The target is a resolvase N-terminal domain protein from Lysobacter.

Target sequence (residues written without a prefix): MDPFIIPPTDPREPLRIAMYCQTLWADTDFIGYQKTVITDTLRRCADVPPVLSTYIDNGYCANTQIRPDFQRLLLDVAARKIDVIAVCDWGRLATTDADMGQLLRFFYQHDTLVIECKTTPARLVLLAA

Starting antibody Fv (H: for heavy, L: for light, each chain numbered sequentially): VH: QVQLQQSGPELVRPGVSVKISCKGSGHSFLFRRIHWVRQSHVKSLEWIGVIAPFNGIPNYNQRFKGKATMTVDKSSSTAYLELARLTSEDSAIYYCSRPGSGGLRGRAYWGQGTTLTVSS VL: DIMLTQSPLSLPVSLGDQASISCRSSQGLSDSFGINLLEWYLQKPGQSPKLLIYKASNRASGVPDRFSGSGSGTDFILKISRVEAEDLGVYYCFQTFGLPPTFGGGTKLEIK

Predicted structure:
């Protein structure tokens, strides 16, 4: 299996990546694990790091709107500050296919991609037709 | 600097297929969606579809399913639009673009256009 | 499909005039954050369309401040405060709220 390689970012036009980490129960180790999985995936780009912004909801249910950093992430996406959202797995963003579909529609409308980093290579999370 | 360079004009007979290319500058190519749009005298601007170069998965306007096939070659940073079973109604200028570019600096990039003429 | 209706179809002006171009959508274009997913493009003769305005009111990089976009929901306006020769061409609105995204029919800005 060929390794996933994130292409280098143009220094004059940086790729802006949001790292989103979430746990249902407060768990600093699991947040650390998610950060490691995402940053290891992103390091395989090698030469020019993206502009990385970090969003963490430690101990918040992914099926509610009361995730402070997720709300901040959504506002930053609407402000067109984010090119790519990187998560360990899409379950960090939503707990049902219907909720994830609504999020992906929103991200698509704001020209934002979502990648899952738990696999090698990382996978683009897609809007179902 | 990101530029979209398209292949040259095509003059073809009805019933054949044509493949139009759109070459990007590789640095952010994989992480930005590429749109295809055509412009004719009759219907003006029409959105054909979009492809995510990261994994090569396209989404088509239903009106162009079966007519258009979008692909990407990641190694050459090139997107392709193939048009099948051409008729005179397919005569148009075809553009690749990234309309409504997001981000702090707000950008859109358009290829120079590829004129397709399908002779009657 | 969402229909975008532009008016006028042709807008003759003198250089230095203010110009206003309307785009009306068959459906509201606002997302759940109140963001209007409408863009404005200028196409000069023999050129590709050039992005002027995104999110109804945000100027794209390099676009002069004499261009402004406004409106919400279904009704949108592009204004040019002082028309210059380089502003002549065909203006299109474009919505990305619905699938498929669709263009307006165009408004030609031309000299009287």
């Amino acid at each position: 299996m060929d390794p996933f390689i994130i292409p280098p970012t143009d220094p004059r036009e940086p790729l802006r990546i949001a790292m989103y980490c979430q746990t249902l129960w407060a768990d600093t180790d699991f947040i650390g694990y998610q950060k490691t999985v995402i940053t290891d995936t992103l390091r395989r780009c090698a030469d020019v790091p993206p502009v990385l912004s970090t969003y963490i909801d430690n101990g918040y249910c992914a099926n509610t709107q009361i995730r402070p950093d997720f709300q901040r992430l959504l506002l930053d996406v609407a402000a067109r500050k984010i090119d790519v959202i990187a998560v360990c797995d899409w379950g960090r963003l939503a707990t049902t296919d219907a909720d994830m579909g609504q999020l992906l529609r929103f991200f698509y409308q704001h020209d934002t991609l979502v990648i899952e980093c738990k696999t090698t290579p990382a996978r683009l999370v897609l809007l179902a037709a | 600097q990101v530029q979209l360079q398209q292949s040259g004009p095509e003059l073809v007979r009805p019933g054949v297929s044509v493949k139009i290319s759109c070459k990007g500058s590789g640095h952010s190519f994989l992480f930005r969606r590429i749109h295809w749009v055509r412009q004719s005298h009759v219907k003006s601007l029409e959105w054909i579809g979009v492809i995510a170069p990261f994994n090569g998965i396209p989404n088509y306007n239903q009106r162009f399913k079966g007519k258009a096939t979008m692909t990407v070659d990641k190694s050459s940073s090139t997107a392709y639009l193939e048009l099948a079973r051409l008729t005179s109604e397919d005569s148009a200028i075809y553009y690749c673009s990234r309309p409504g570019s997001g981000g702090l600096r707000g950008r859109a990039y358009w290829g120079q256009g590829t004129t397709l003429t399908v002779s009657s | 499909d969402i229909m975008l209706t532009q008016s006028p179809l042709s807008l003759p002006v003198s250089l230095g005039d203010q110009a206003s171009i309307s785009c009306r959508s068959s459906q509201g274009l606002s997302d759940s954050f109140g963001i209007n997913l409408l863009e404005w493009y200028l196409q000069k003769p023999g050129q590709s369309p050039k992005l002027l305005i995104y999110k109804a009111s945000n100027r794209a990089s390099g676009v002069p401040d004499r261009f402004s976009g406004s409106g919400s929901g279904t009704d949108f306006i592009l204004k040019i405060s002082r028309v210059e020769a380089e502003d002549l061409g065909v203006y299109y609105c474009f919505q990305t709220f619905g699938l498929p995204p669709t263009f307006g029919g165009g408004t030609k800005l031309e000299i009287k």

All structures and binding effects here are computed predictions, not measurements.

## Variant 1

H:R32L removes a CDR-H1 arginine that forms salt bridges with the target's E13 and D83, close to the like-charged R16. The variant scores far below the start, which remains the running best. It cannot be placed reliably on the target, but leucine's inability to pair with acidic residues is a likely cause.

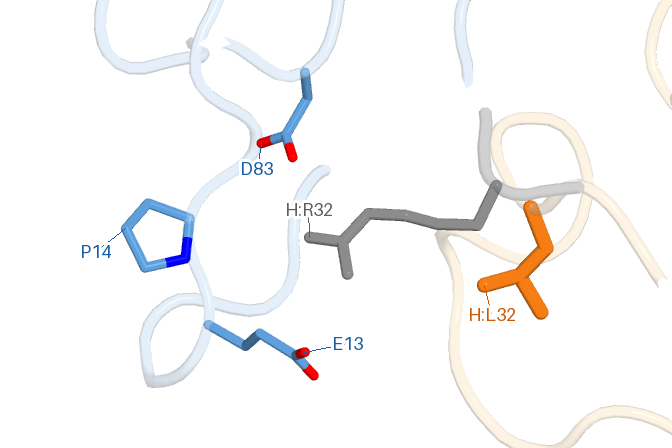
H:R32L laid onto the starting pose near E13, P14 and D83, with the old side chain gray, the new one orange and target residues blue. These views use one predicted model apiece and draw its polar contacts as dashes; the text follows the consensus of the predictions, so the two can differ.

## Variant 2

H:G103S and H:L104H change CDR-H3, where the glycine grazes R16 and R80 and the leucine rests against K81. In CDR-L1, L:F33L replaces a ring lying on L74, L75 and F106. The result is expected to be a weaker binder and is dropped. Its pose is uncertain, and the cost cannot be assigned to any one replacement.

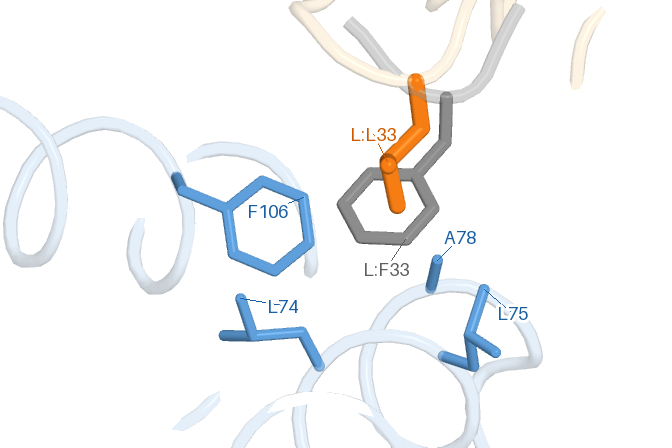
L:F33L beside L74, L75, A78 and F106.

## Variant 3

H:R33Q replaces a CDR-H1 arginine that lies against Y108 and L113 and hydrogen-bonds to the T112 backbone. This alone scores far below the running best. No dependable pose emerges, though the shorter, neutral glutamine probably cannot supply both the packing and the hydrogen bond.

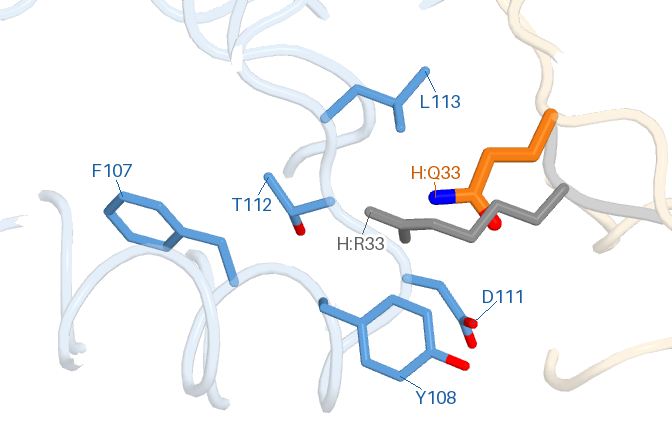
H:R33Q with Y108, T112 and L113.

## Variant 4

H:A52I enlarges a CDR-H2 alanine that only just reaches L124. It comes with L:S32L, at a CDR-L1 serine with no lasting contact, and L:F97L, at a CDR-L3 residue whose backbone hydrogen-bonds to R105 and Q109. The combination scores far above the start and becomes the running best.

H:I52 now sits against L113 and L124, L:L32 meets Q102, and L:L97 keeps the backbone bond to Q109. The H:G102 backbone gains a bond to D83, while H:V50 leaves Y108 and H:F54 leaves I115. Added nonpolar packing plausibly helps, although no replacement is tested separately.

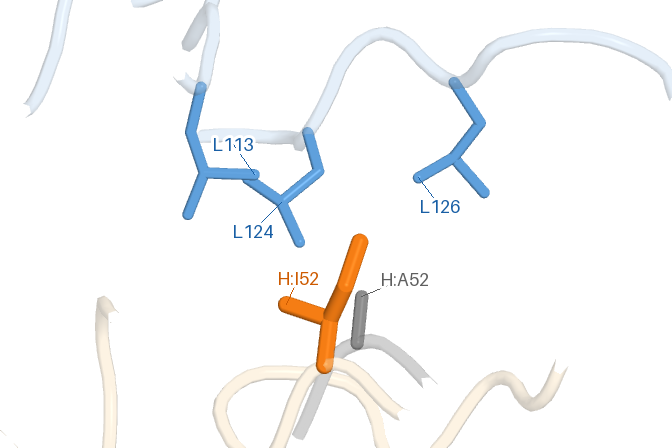
H:A52I among L113, L124 and L126.

## Variant 5

H:H27N changes a CDR-H1 histidine that brushes D47 and V48. It scores below the running best, so histidine stays. The asparagine settles against D47, and H:R105 pairs with D83 while approaching the positive R16. Meanwhile H:S101 loses its packing against E13 and H:G102 its bond to D83, suggesting an unfavorable trade in CDR-H3.

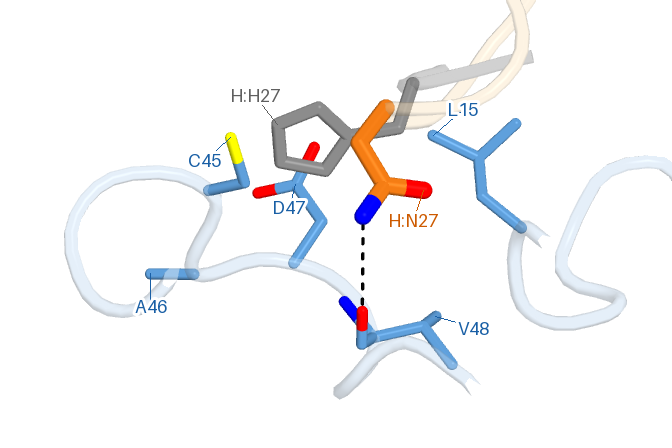
H:H27N near L15, D47 and V48.

## Variant 6

H:S28L replaces a CDR-H1 serine at the edge of E13, H:R32K swaps the arginine paired with D83, and H:R105P alters a CDR-H3 residue with no stable partner. This variant is expected to be a stronger binder and takes over as the running best.

H:L28 covers E13 and L15, H:K32 keeps the D83 salt bridge and bonds to the D111 backbone, and H:P105 rests on R80. H:H27 also bonds to the E13 backbone, and H:F54 regains I115. The set may work by adding packing and removing a positive charge near R16 and R80 while preserving the one facing D83.

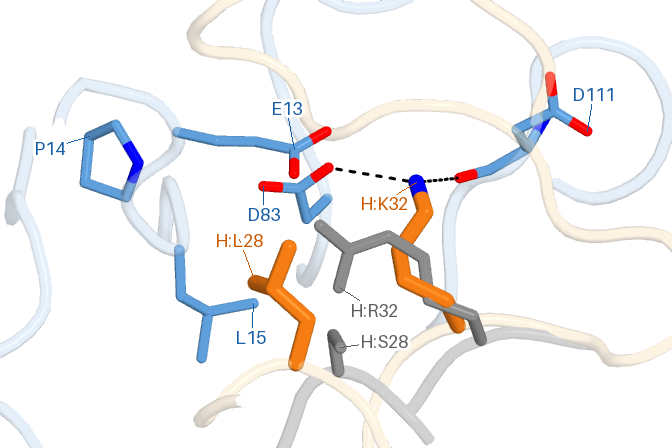
H:R32K and H:S28L with E13, L15, D83 and D111.

## Variant 7

H:P99S changes a CDR-H3 proline against D111, H:L104V shortens a leucine now touching D10 and E13, and L:D31Y replaces a CDR-L1 aspartate hydrogen-bonded to H110. Together they score far below the running best and are discarded.

The tyrosine reaches R105, F106 and Q109, but the pose moves. H:S99 stays on D111, H:V104 merely skims R80, and hydrogen bonds from H:R33 to T112 and H:Y109 to E13 disappear. The light chain's new contacts apparently fail to offset the heavy chain's losses.

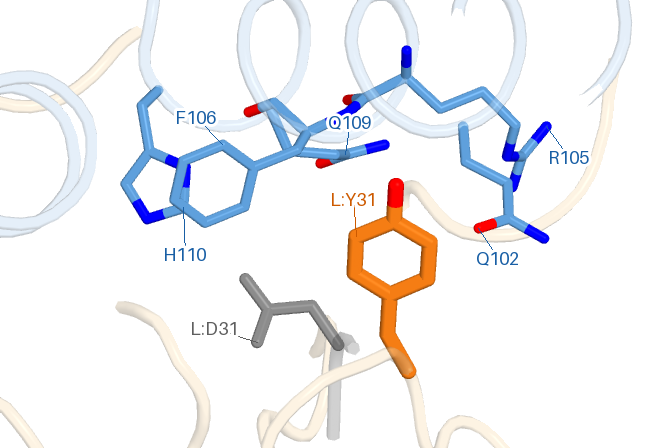
L:D31Y beside R105, F106, Q109 and H110.

## Variant 8

H:I57Q puts a polar side chain where a CDR-H2 isoleucine touches L126. It scores above the running best and is carried forward. Glutamine touches L126 too, so the contacts do not explain the gain. An amide may simply suit a partly exposed position.

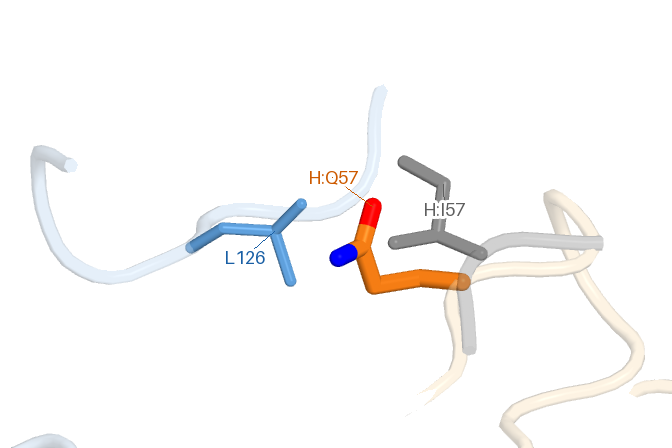
H:I57Q next to L126.

## Variant 9

H:G106F and H:A108S alter CDR-H3 residues without persistent target contacts, while L:F33L replaces the ring on L74 and F106. A weaker binder is expected, and the running best stands.

H:F106 hardly reaches A79, H:S108 finds no partner, and L:L33 touches L74, L75 and F106. In the shifted pose, H:F31 trades V84 for P7, H:R33 loses L113 and H:K32 approaches R16. Those CDR-H1 changes may account for the decline.

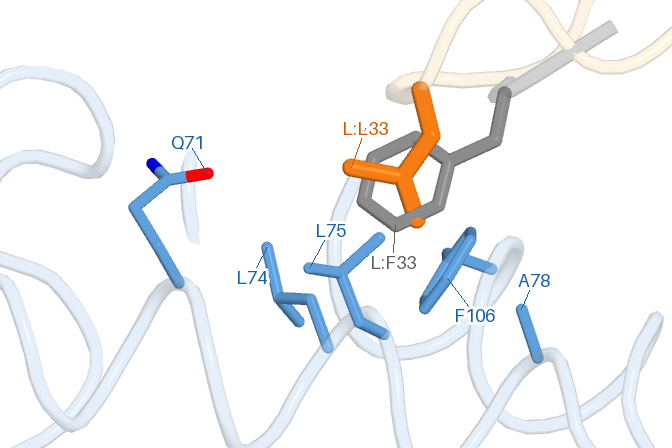
L:F33L with Q71, L74, L75 and F106.

## Variant 10

In CDR-H1, H:L30V trims a leucine in faint contact with L113, and H:F31Y adds a hydroxyl to the ring on L15 and V84. L:I35Q replaces a CDR-L1 isoleucine against A78 and H110. This set scores far below the running best and is not kept.

The tyrosine retains both partners, but H:V30 has none and L:Q35 only grazes A78. The pose shifts, costing contacts elsewhere with D83, E13 and R80. Added polarity at nonpolar contacts is a possible cause.

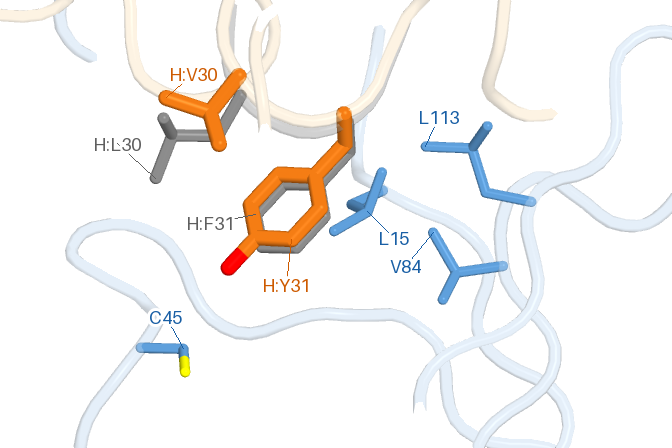
H:F31Y and H:L30V near L15, C45, V84 and L113.

## Variant 11

H:L28H replaces the leucine on E13 and L15, H:R33Q the arginine spanning Y108, T112 and L113, and H:P99K the proline on D111. The variant scores below the running best and is set aside.

H:H28 hydrogen-bonds to D47 and touches L15 and V48, H:Q33 meets D111 and L113, and H:K99 stays against D111. As the pose moves, H:K32 loses its D83 salt bridge. The new contacts may explain why the drop is smaller than for H:R33Q alone.

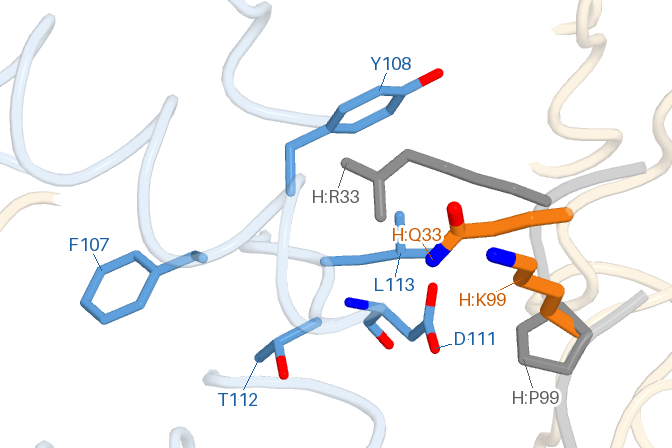
H:R33Q and H:P99K with Y108, D111, T112 and L113.

## Variant 12

L:T96S removes a methyl group from a CDR-L3 threonine that lightly touches Q109. It scores about level with the running best, which is retained. Serine makes the same marginal contact, so the methyl probably contributes little. H:F54 loses R123 without evident cost.

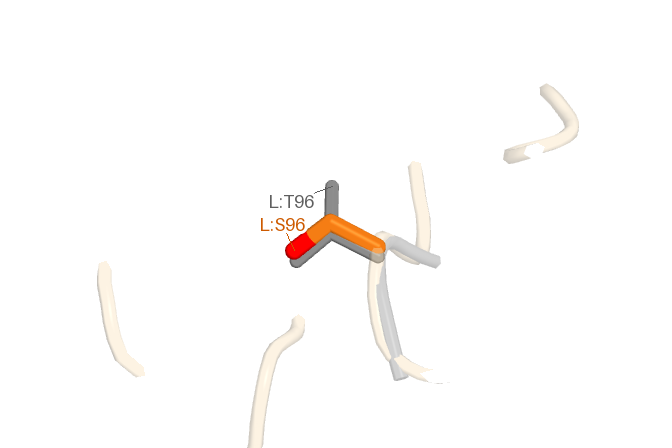
L:T96S, with no target residue close enough to draw.

## Variant 13

H:I52W puts a large ring where isoleucine meets L113 and L124. L:Y54H changes a framework tyrosine skimming R80, and L:P101N a CDR-L3 proline skimming Y108. The result is expected to be a much weaker binder and is dropped.

Tryptophan adds Y108 to its partners and H:R33 gains a salt bridge with D111, but the pose shifts and neither new light-chain residue holds a contact. The ring may be too bulky, or the other replacements may disturb loop support.

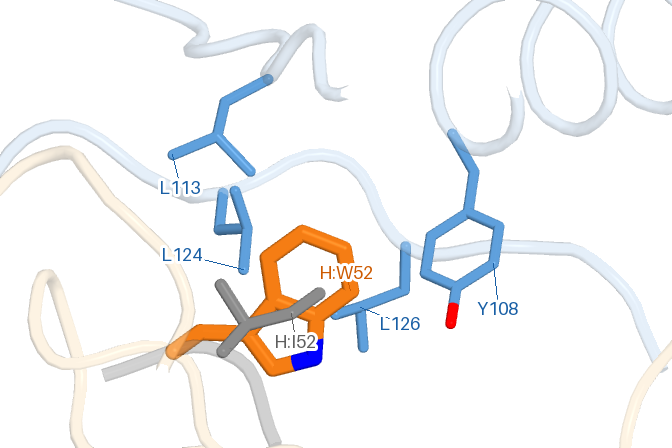
H:I52W among Y108, L113, L124 and L126.

## Variant 14

H:L28I reshapes the side chain on E13 and L15, H:K32Q neutralizes the partner of D83, and L:F33L replaces the ring on L74 and F106. These score below the running best, which stays unchanged.

H:I28 and L:L33 keep their partners, the latter adding L75, but H:Q32 scarcely reaches D83. In the altered pose H:F54 loses I115 and R123. The missing salt bridge is a reasonable suspect, consistent with H:R32L.

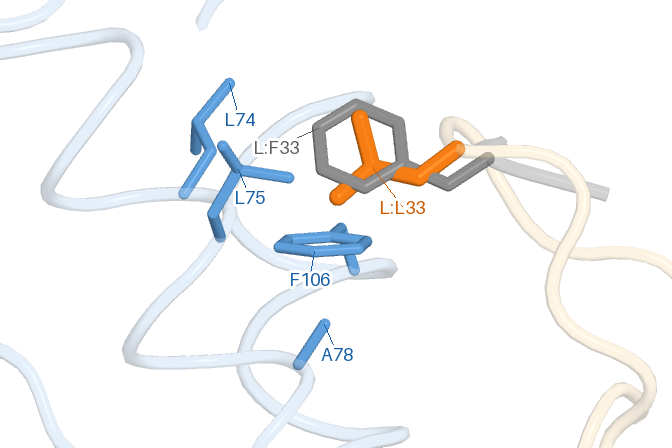
L:F33L against L74, L75, A78 and F106.

## Variant 15

H:F31Y modifies the ring on L15 and V84, and L:L37G removes the CDR-L1 side chain against Q109. L:K55Q replaces a CDR-L2 lysine that bonds to the A78 backbone and lies along R80. Expected to be a far weaker binder, this variant is not carried forward.

H:Y31 keeps its contacts, L:G37 has none, and L:Q55 retains only the A78 bond. H:R33 also loses L113. Reduced packing could explain the drop, as could a hydroxyl in nonpolar surroundings.

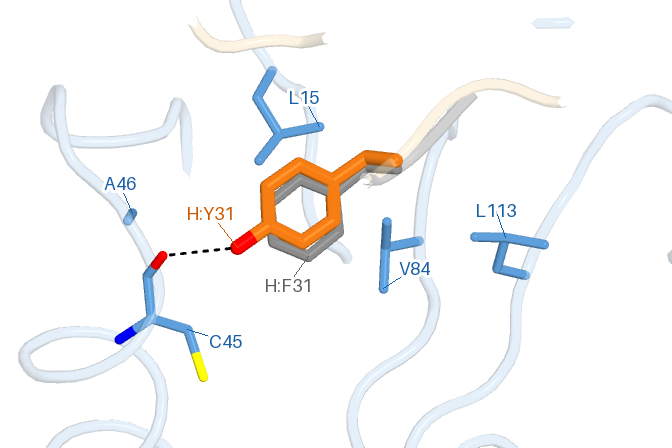
H:F31Y near L15, C45, V84 and L113.

## Variant 16

H:R33Q is now made alone in the running best, where the arginine still contacts Y108, L113 and the T112 backbone. It scores far below that design, so arginine stays. Glutamine holds only Y108, and CDR-H3 loses contacts with D83 and E13. This supports the inference that the site needs arginine's reach and hydrogen bonding.

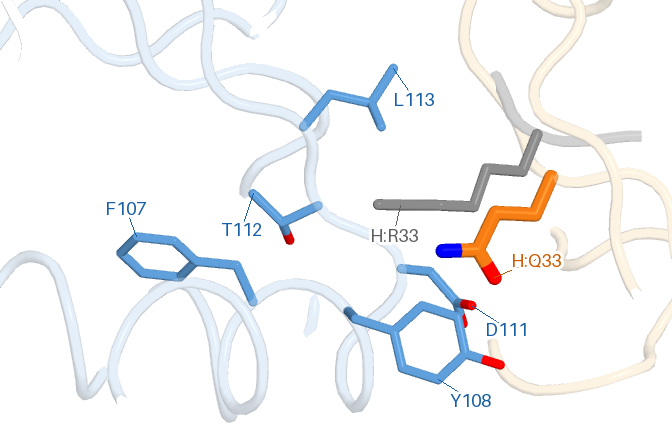
H:R33Q beside Y108, D111, T112 and L113.

## What the predictions favor

The overall best is variant 8, which scores far above the start. It carries H:S28L, H:R32K, H:A52I, H:I57Q, H:R105P, L:S32L and L:F97L.

Final sequence: VH: QVQLQQSGPELVRPGVSVKISCKGSGHLFLFKRIHWVRQSHVKSLEWIGVIIPFNGQPNYNQRFKGKATMTVDKSSSTAYLELARLTSEDSAIYYCSRPGSGGLPGRAYWGQGTTLTVSS VL: DIMLTQSPLSLPVSLGDQASISCRSSQGLSDLFGINLLEWYLQKPGQSPKLLIYKASNRASGVPDRFSGSGSGTDFILKISRVEAEDLGVYYCFQTLGLPPTFGGGTKLEIK

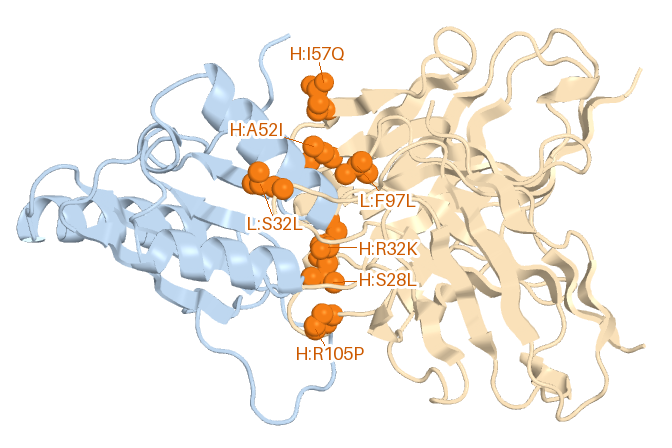
The final complex, with the target pale blue, the binder pale orange and side chains that differ from the start as orange spheres.

The clearest predicted preferences are in CDR-H1: a positive side chain at H:32 to pair with D83, and arginine at H:33 to lie across Y108 and L113 while bonding to the T112 backbone. Single replacements support both. They also favor histidine over asparagine at H:27 and glutamine over isoleucine at H:57.

Around these, the predictions favor nonpolar packing: H:L28 and H:F31 around L15, H:I52 and H:F54 around L124, and L:L32, L:F33, L:I35 and L:L37 on the helices bearing L74, A78, F106 and Q109. CDR-H3 adds hydrogen bonds to E13 and D83 and sets H:P105 against R80, while L:D31 and L:K55 bond to H110 and the A78 backbone. These preferences are less certain because they rest on modelled contacts and grouped replacements.

The predictions argue against neutralizing H:32 or H:33 and, more tentatively, against added polarity at H:31 or L:35, large rings at H:52 or L:31, and smaller side chains at L:33 or L:37. New local contacts tend not to pay off when they come with a shifted pose that breaks established ones.